# Nanobody recognition of an Arm DNA-binding domain

The target was the Arm DNA-binding domain-containing protein from Paracoccus sp. SCSIO 75233.

Target sequence: MSRQAKPLTARQVRTNPPGRYTDGNGLYLIVDDSGARRWVARVQVRGMVTASGTPKRMEIGLGNTQMLFLDEARAEALKLKKLARAGVNPLQEEIRDI

Starting nanobody (VHH), numbered sequentially rather than by an antibody scheme: QVQLQESGGGLVQAGGSLRLSCAASGTISRIYAMGWYRQAPGKEREFVATIYRDGSTYYADSVKGRFTISRDNAKNTVYLQMNSLKPEDTAVYYCAVLYRRRYVQKYWGQGTQVTVSS

Predicted starting complex, target first:
């Protein structure tokens, strides 16, 4: 039985070695070999499918960890998830509140 | 381009309250969010609270229920109401404005000292 990975801590965001780390809810920390650290959100847009008809998942860069702290990255990921649940393709719309 | 003016810091007894203000001027038409952050001596800067253009707010767990972020759009000013202050809230508090293009771009204020005595 698979389990949801533990959420990241602020220390892990600063210190984790190169790799890809899930925070849950589609948020990932990417640490590359140069030490650059960035956030990616993976979302599934309601109603969007691949050519083969399976649900389409998208990965959206949110910015580096110097610009977005962990709680801010979580907020950005939640905003994207809300858009995706409403069937809005985040790449087709500016990610801003009106 | 954007200029931030923080105010409202000072010395306060534990259990007391302070209200921080941060006025933004200059390139303000594209502000995506405004937020508060803090840095205690010997520690990394940490997130406190952010308010987005749509009015949504997010808080660090350590301040939920005690701190409230709010905004006056007419003045392009963000506020941080800090209640039930504790000595561990002692830090330099920084305001930031967030712009969103491809990625978030953040511009920092100069900071205002908050000291909570026991």
């Amino acid at each position: 039985m698979s389990r949801q990975a533990k959420p990241l801590t602020a220390r892990q965001v600063r210190t984790n070695p190169p790799g890809r780390y899930t925070d849950g809810n589609g948020l990932y920390l990417i640490v590359d070999d140069s030490g650059a650290r960035r956030w990616v959100a993976r979302v599934q847009v309601r109603g969007m499918v691949t050519a083969s008809g399976t649900p389409k998942r998208m990965e959206i860069g949110l910015g580096n960890t110097q610009m977005l702290f962990l709680d801010e990255a979580r907020a950005e990921a939640l905003k994207l998830k809300k858009l995706a649940r409403a069937g809005v393709n985040p790449l087709q719309e500016e990610i801003r509140d009106i | 381009q954007v200029q931030l003016q923080e105010s409202g810091g000072g010395l306060v007894q534990a259990g007391g309250s302070l209200r921080l203000s941060c006025a933004a001027s200059g390139t303000i038409s594209r502000i995506y969010a405004m937020g508060w952050y803090r840095q205690a001596p010997g520690k990394e800067r940490e997130f406190v609270a952010t308010i987005y253009r749509d009015g949504s707010t997010y808080y660090a767990d350590s301040v939920k229920g005690r701190f409230t972020i709010s905004r006056d759009n007419a003045k392009n000013t963000v506020y941080l109401q800090m209640n039930s202050l504790k000595p561990e809230d002692t830090a330099v508090y920084y305001c930031a404005v967030l712009y969103r293009r491809r990625y978030v771009q953040k511009y920092w204020g100069q900071g205002t000292q908050v000291t909570v005595s026991s």

All structures and binding effects described here were computed rather than measured, and however reasonable they seem, they remain predictions.

## 1. D54→V/Y59→R

The binder replacements D54→V/Y59→R, both in CDR2, were expected to reduce affinity greatly. D54 had formed a salt bridge with the target's K79, whereas Y59 only grazed the target's D71. The new design could not be placed reliably on the target. Valine cannot pair with a lysine's charge, which made position 54 the likelier cause. The starting sequence remained the incumbent, the best design so far.

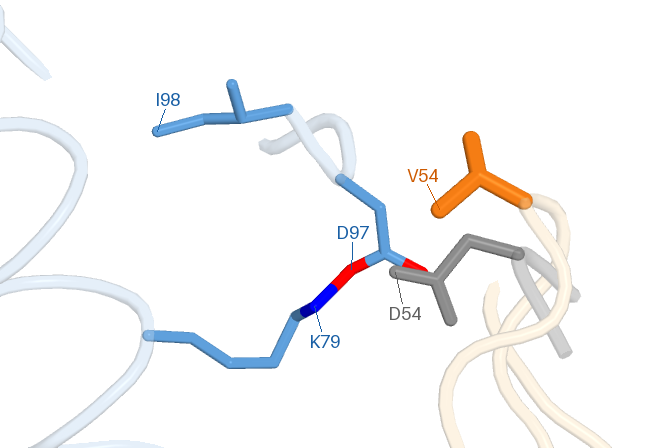
D54→V near target K79, D97 and I98, with the old side chain gray, the new one orange and target residues blue. Each close-up shows one of several predicted models, with close polar atoms joined by dashes; the text goes by what most predictions agree on, which may be fewer bonds.

## 2. R53→F/S56→D/V104→L/Q105→K

With R53→F/S56→D/V104→L/Q105→K, the modelled interaction became much stronger. Binder S56 had made a hydrogen bond to target K79; aspartate formed salt bridges with that lysine and with K82, on the same target helix. Phenylalanine at 53 lay against target I98, where arginine had met D97. In CDR3, leucine at 104 kept valine's contact with target L68 and also reached E76, while K105 made no lasting contact.

Elsewhere, binder Y58 gained target L78, binder Y103 lost target L62 and G63, and binder F47 lost target F69. Better charge pairing and fuller packing plausibly outweighed the losses, although no single replacement could be credited. All four were carried forward in the new incumbent.

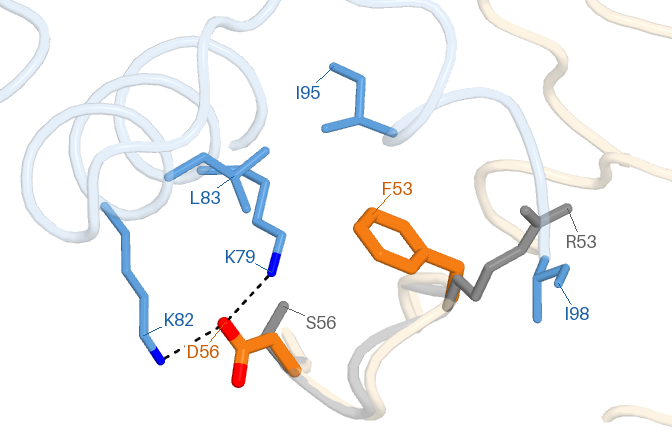
R53→F/S56→D near target K79, K82 and I98, with the old binder laid onto the new pose.

## 3. Y52→S/F53→Y/D54→V/R102→W

Predicted affinity was far lower after Y52→S/F53→Y/D54→V/R102→W. In the incumbent, binder Y52 hydrogen-bonded to target E76 and rested against target K79, the lysine paired with binder D54. Serine lacks the ring's reach and valine lacks the charge, so support around K79 probably suffered. No dependable complex emerged to confirm this, and the incumbent stood.

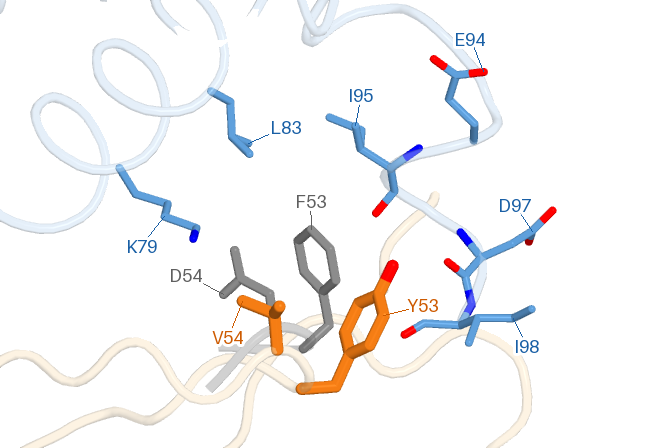
F53→Y/D54→V laid onto the incumbent's pose, near target K79, L83 and I98.

## 4. Y52→N/D56→E/Y58→H/R101→Y

The combination Y52→N/D56→E/Y58→H/R101→Y was predicted to be very harmful. The binder's Y52 and Y58 had covered a stretch of target helix comprising A75, E76, L78 and K79. Smaller, more polar side chains may have covered it poorly, and glutamate at 56, although still acidic, would hold its charge farther out. The design had no trustworthy binding geometry and was dropped.

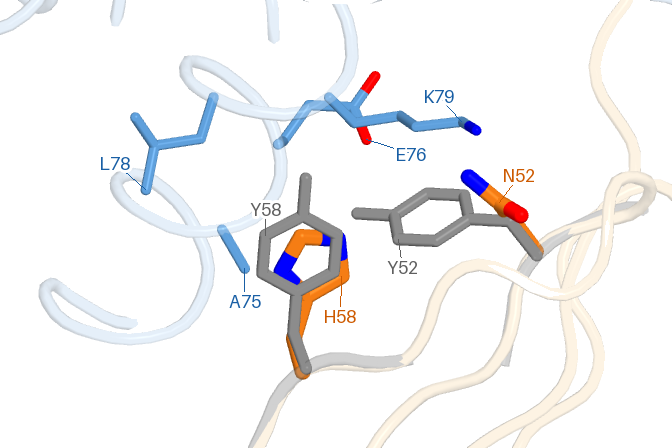
Y52→N/Y58→H laid onto the incumbent's pose, beside target A75, E76, L78 and K79.

## 5. R30→Y/Y32→K/F53→Y/R101→Y

Introducing R30→Y/Y32→K/F53→Y/R101→Y made the modelled interaction much weaker. In CDR1, Y32 had both hydrogen-bonded to and leaned against target E76. Lysine formed a salt bridge there instead, but binder R100 lost its own bridge to E76, and binder D56 lost target K82. Tyrosine at 30 only skimmed target R96, against which arginine had rested. The new ion pair thus seemed to displace an existing one, and the incumbent was kept.

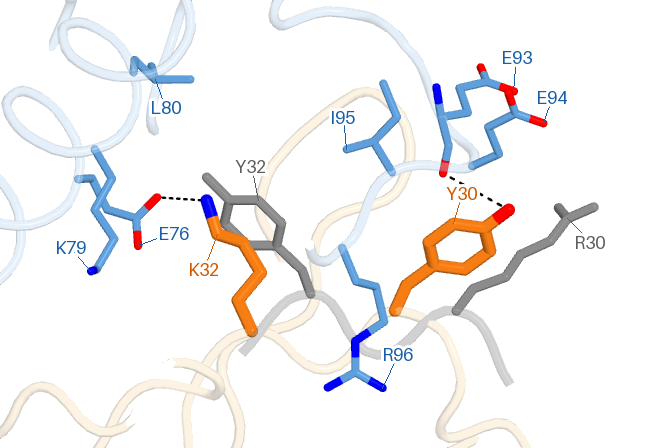
Y32→K/R30→Y with target E76, K79, I95 and R96.

## 6. R30→Q/F53→M/D54→M/D56→Q

A large fall in predicted affinity followed R30→Q/F53→M/D54→M/D56→Q. The binder lost the CDR2 aspartates that had faced target K79 and K82, along with the ring that had met target I98. Neutralizing a loop opposite lysines was a likely cause, but the model settled on no clear arrangement. None of the replacements was retained.

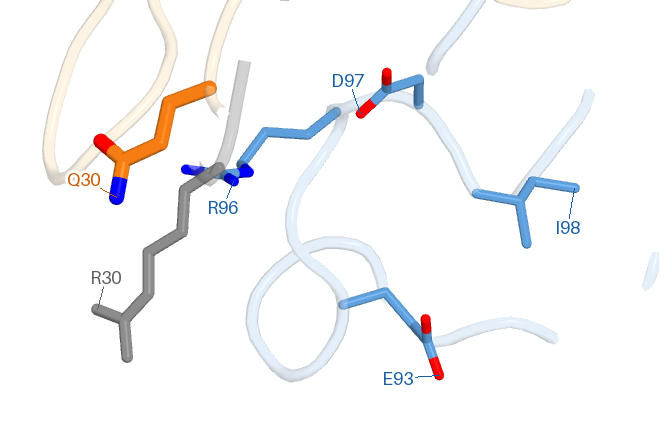
R30→Q with target E93, R96, D97 and I98.

## 7. Y32→T/Y52→A

The pair Y32→T/Y52→A was expected to reduce affinity sharply. Both binder tyrosines had hydrogen-bonded to target E76 while packing against its helix. Threonine is much shorter and alanine has no hydroxyl, so neither was likely to take over that role. The design could not be positioned with confidence, which suggested that at least one tyrosine was important. The incumbent stayed.

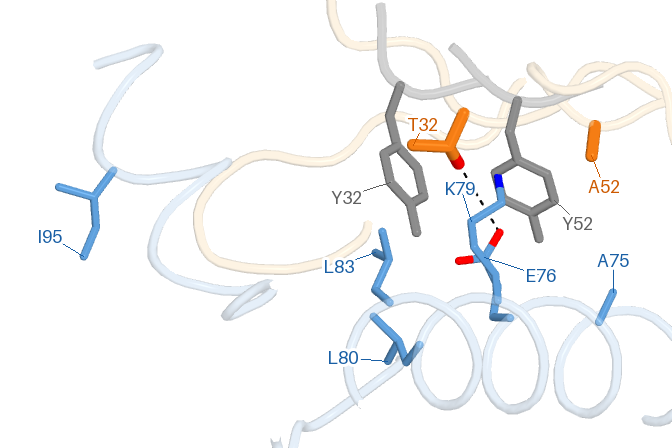
Y32→T/Y52→A with target A75, E76, K79 and L80.

## 8. Y52→I/L104→D

For Y52→I/L104→D, predicted affinity was far below the incumbent's. Isoleucine could not reproduce the hydrogen bond from binder Y52 to target E76. In the incumbent's geometry, aspartate at binder position 104 would face the target's nonpolar L68 and acidic E76, both poor neighbors for a negative charge. Either problem might explain the lack of a credible complex, and the design was discarded.

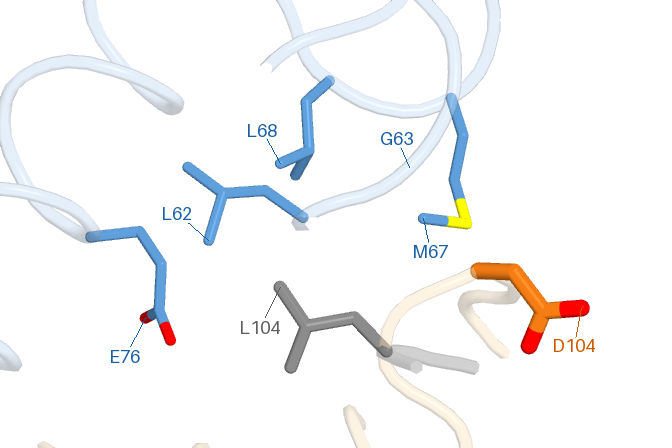
L104→D laid onto the incumbent's pose, near target L62, L68 and E76.

## 9. D56→W/R100→H

The modelled interaction became weaker with D56→W/R100→H. Tryptophan spread across target L78, K79 and K82 but gave up aspartate's salt bridges. Histidine made no persistent contact where binder R100 had paired with target E76, and binder L104 also lost E76. A new salt bridge from binder E44 to target R14 and a contact from binder Y58 to target R74 did not make up the difference. The added packing may have cushioned the loss of charge pairing, but the incumbent held.

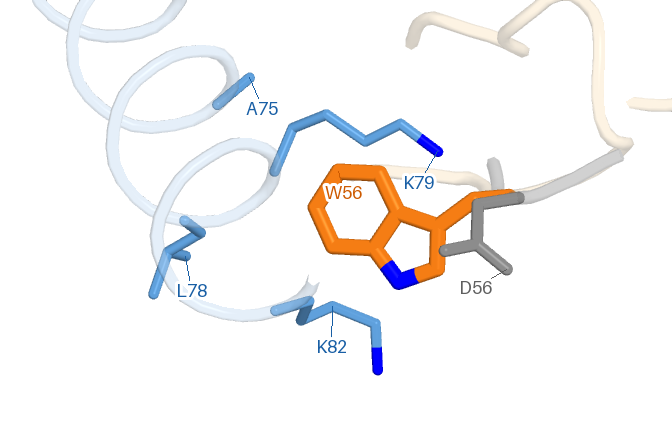
D56→W with target A75, L78, K79 and K82.

## 10. Y52→H/F53→E/D54→F/Y58→R

The CDR2 replacements Y52→H/F53→E/D54→F/Y58→R were predicted to be severely harmful. They removed the binder's D54 carboxylate from beside target K79, shortened the side chain that had reached target E76, and put arginine where tyrosine had covered target A75 and L78. Such a loop probably suited this partly basic, partly nonpolar surface badly, although its new contacts could not be established. The design was not kept.

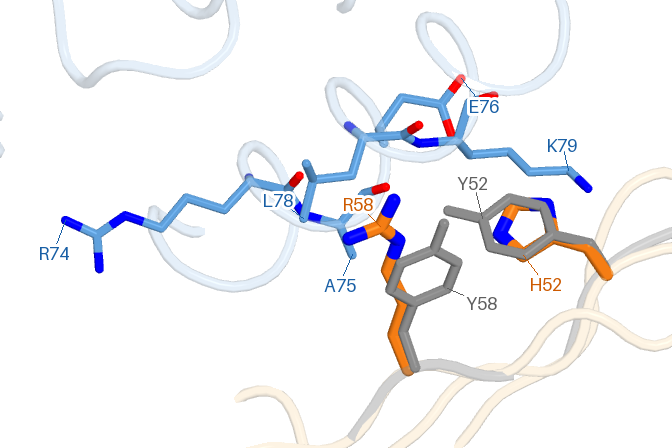
Y52→H/Y58→R laid onto the incumbent's pose, beside target A75, E76, L78 and K79.

## 11. Y32→Q/Y52→F/D56→Y/R100→Q

Predicted affinity dropped steeply with Y32→Q/Y52→F/D56→Y/R100→Q. Binder Y32, Y52 and R100 had been the polar partners of target E76, and all were replaced together. The binder also lost the charge at 56 that had paired with target K79 and K82. No convincing bound structure resulted, so these likely losses could not be weighed separately. The incumbent was unchanged.

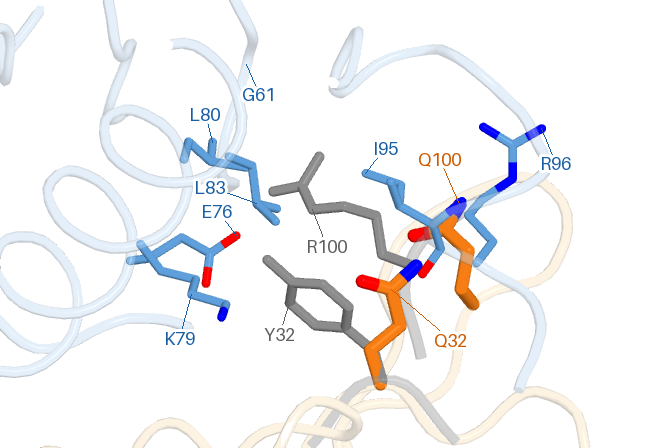
R100→Q/Y32→Q laid onto the incumbent's pose, near target E76, L80, I95 and R96.

## 12. Y32→D/L104→I

Together, Y32→D/L104→I were expected to reduce affinity by a wide margin. Aspartate put a negative charge where the binder had donated a hydrogen bond to target E76, making repulsion a reasonable suspicion. Isoleucine kept position 104 nonpolar, but its different branching might also have disturbed the fit against target L68. The binder's placement became uncertain, and both replacements were set aside.

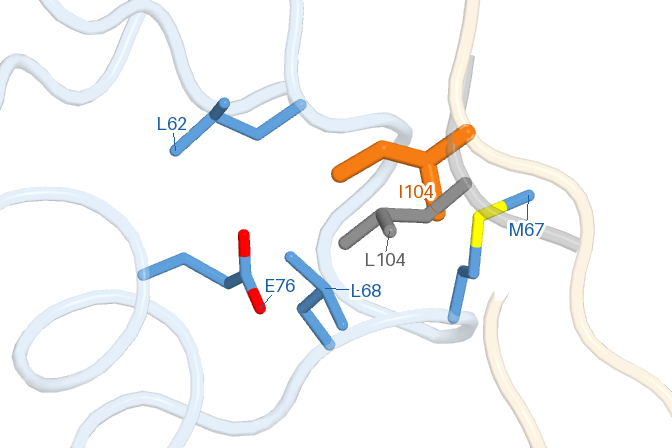
L104→I with target L62, M67, L68 and E76.

## 13. R30→G/Y52→S/F53→L/L104→Y

Under R30→G/Y52→S/F53→L/L104→Y, the modelled interaction was far weaker than the incumbent's, and the design went no further. Glycine removed the binder side chain that had met target R96, and serine again removed the ring beside target E76 and K79. Tyrosine at 104 may also have been too bulky next to target L68, although no reliable complex was available to show crowding.

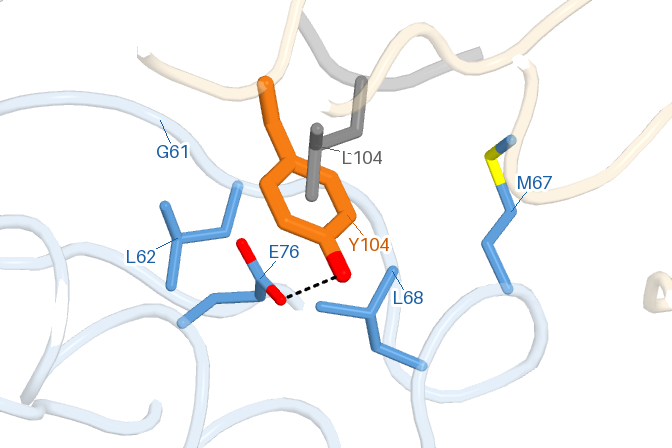
L104→Y with target G61, L62, M67, L68 and E76.

## 14. Y58→K/R101→H/R102→K/L104→T

The design bearing Y58→K/R101→H/R102→K/L104→T had much lower predicted affinity. The binder shifted on the target. Threonine at 104 hydrogen-bonded to the backbone of target G61 and L62, in place of leucine's packing against L68 and E76, and histidine at 101 met target E94 and I95. However, lysine at 58 scarcely reached target L78, binder Y32 lost target E76, and framework Y37 lost target F69. The new contacts apparently could not repay the loss of established ones, and the incumbent remained.

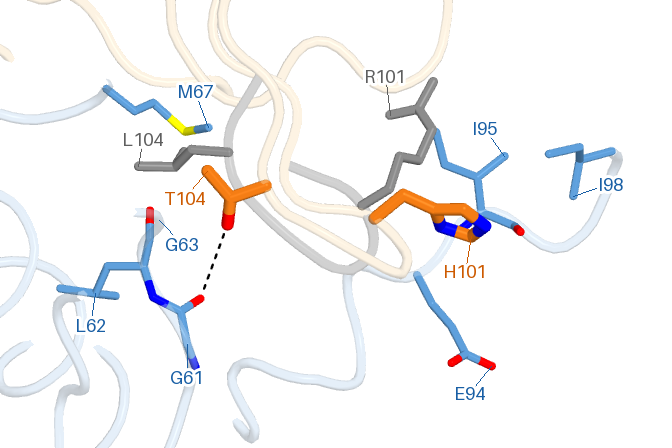
L104→T/R101→H with target G61, L62, E94 and I95.

## 15. I31→T/Y32→R/F53→V/R100→V

The set I31→T/Y32→R/F53→V/R100→V was predicted to be strongly harmful. In a shifted complex, arginine at binder position 32 formed a salt bridge with target E76 and touched I95. The valines at 53 and 100 gave up the contact with target I98 and the original bridge to E76, respectively, and packing by binder Y37, D56 and L104 diminished. Position 31 made no stable contact before or after. As in design 5, a positive residue at 32 found E76 without rescuing the design, which was rejected.

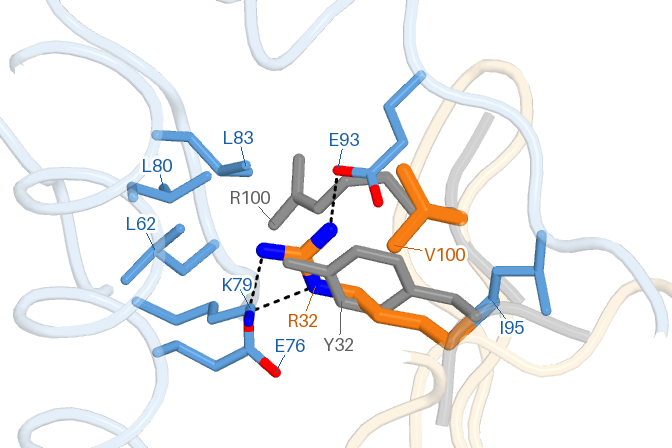
Y32→R/R100→V with target E76, L80 and I95.

## 16. Y52→F/Y58→F/R100→Y/R101→W

After Y52→F/Y58→F/R100→Y/R101→W, the modelled interaction weakened greatly. The binder kept its rings at 52 and 58, but lost the Y52 hydroxyl and the R100 charge, both of which had engaged target E76. Aromatic bulk seemed a poor substitute for polar partners of that carboxylate, although the design gave no well-defined complex to inspect. The incumbent was retained.

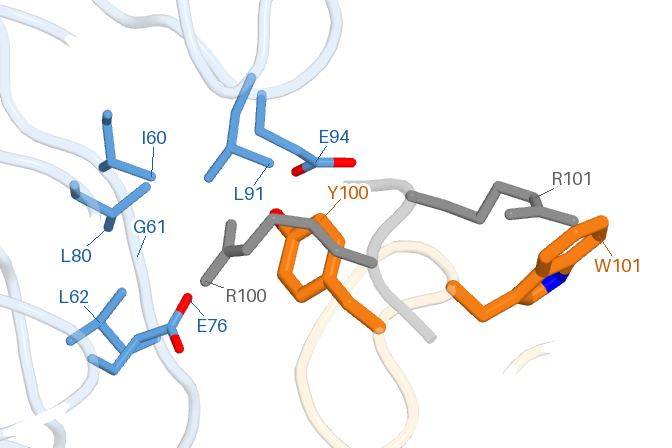
R100→Y/R101→W with target G61, L62, E76, L80 and E94.

## 17. I28→T/T57→A

The pair I28→T/T57→A was expected to enhance affinity. Neither binder position was in sustained contact with the target before or after, so direct contacts did not explain the gain. Nearby, binder R30 came to rest against target I98 and binder F53 against target K79, perhaps through small adjustments of CDR1 and CDR2. Both replacements were carried forward in the new incumbent.

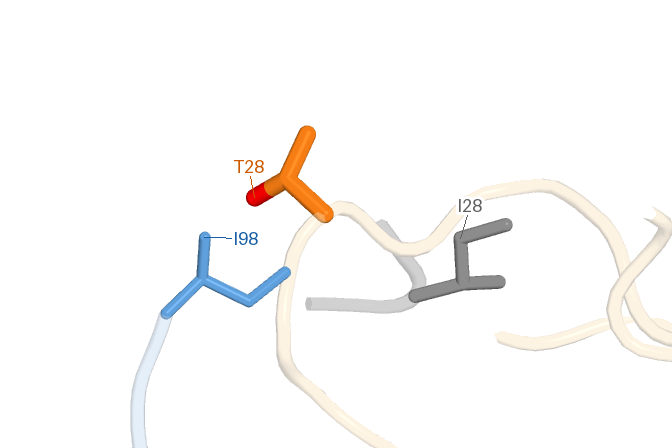
I28→T with target I98.

## 18. T28→I/D54→I

Predicted affinity was far lower with T28→I/D54→I. Isoleucine at binder position 54 could not maintain the salt bridge to target K79, and no secure binding arrangement was found. Because earlier incumbents had formed modelled complexes with I28, the loss of D54 was the more probable cause. Neither replacement was adopted.

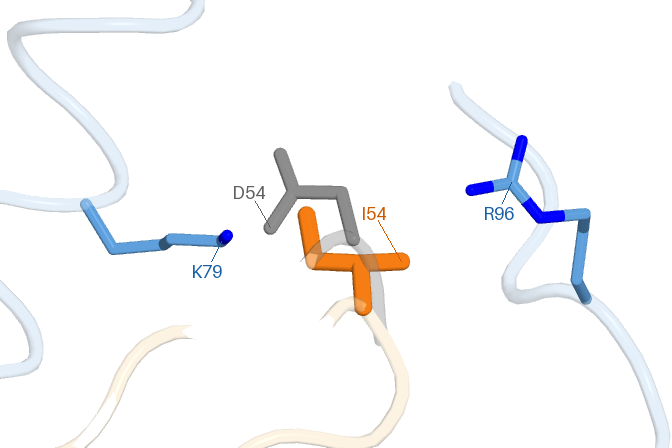
D54→I with target K79 and R96.

## What the predictions favored

Design 17 was the best overall, carrying I28→T/R53→F/S56→D/T57→A/V104→L/Q105→K. Its predicted affinity was far higher than that of the starting nanobody, and its interface was modelled with moderate confidence.

Final sequence: QVQLQESGGGLVQAGGSLRLSCAASGTTSRIYAMGWYRQAPGKEREFVATIYFDGDAYYADSVKGRFTISRDNAKNTVYLQMNSLKPEDTAVYYCAVLYRRRYLKKYWGQGTQVTVSS

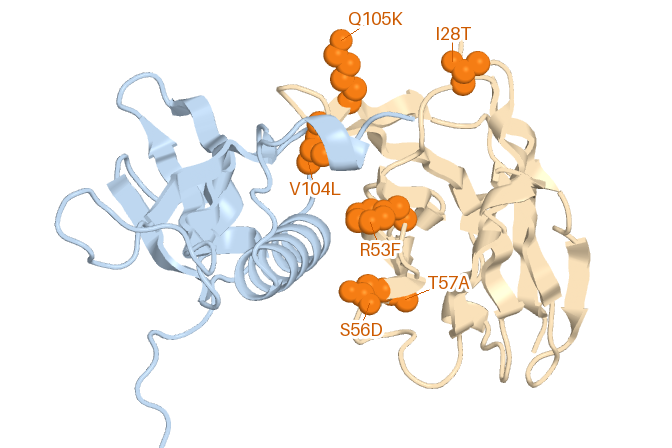
The final complex, with the target pale blue, the binder pale orange and side chains that differ from the start as orange spheres.

The predictions favored a binder that matched both kinds of charge on one target helix. Target K79 and K82 were best met by aspartates at binder positions 54 and 56, and target E76 by tyrosines at 32 and 52 together with arginine at 100. Around these, the preferred packing came from binder F53 against target K79, Y58 against target A75 and L78, and L104 against target L68 and E76. Framework Y37, R45 and F47, with CDR3 K106, engaged the target between M67 and E72, but were never varied.

The changes to avoid were a nonpolar residue at binder position 54 and the loss of tyrosine at 52, since no design with either gave a dependable complex. Designs that replaced Y32, D56, Y58, R100 or L104 also fared worse, even when new contacts appeared. Because replacements always came in groups, these preferences remained inferences, but together they favored keeping the charge pairs and hydrogen-bonding rings around target E76 and K79 over exchanging them for bulk.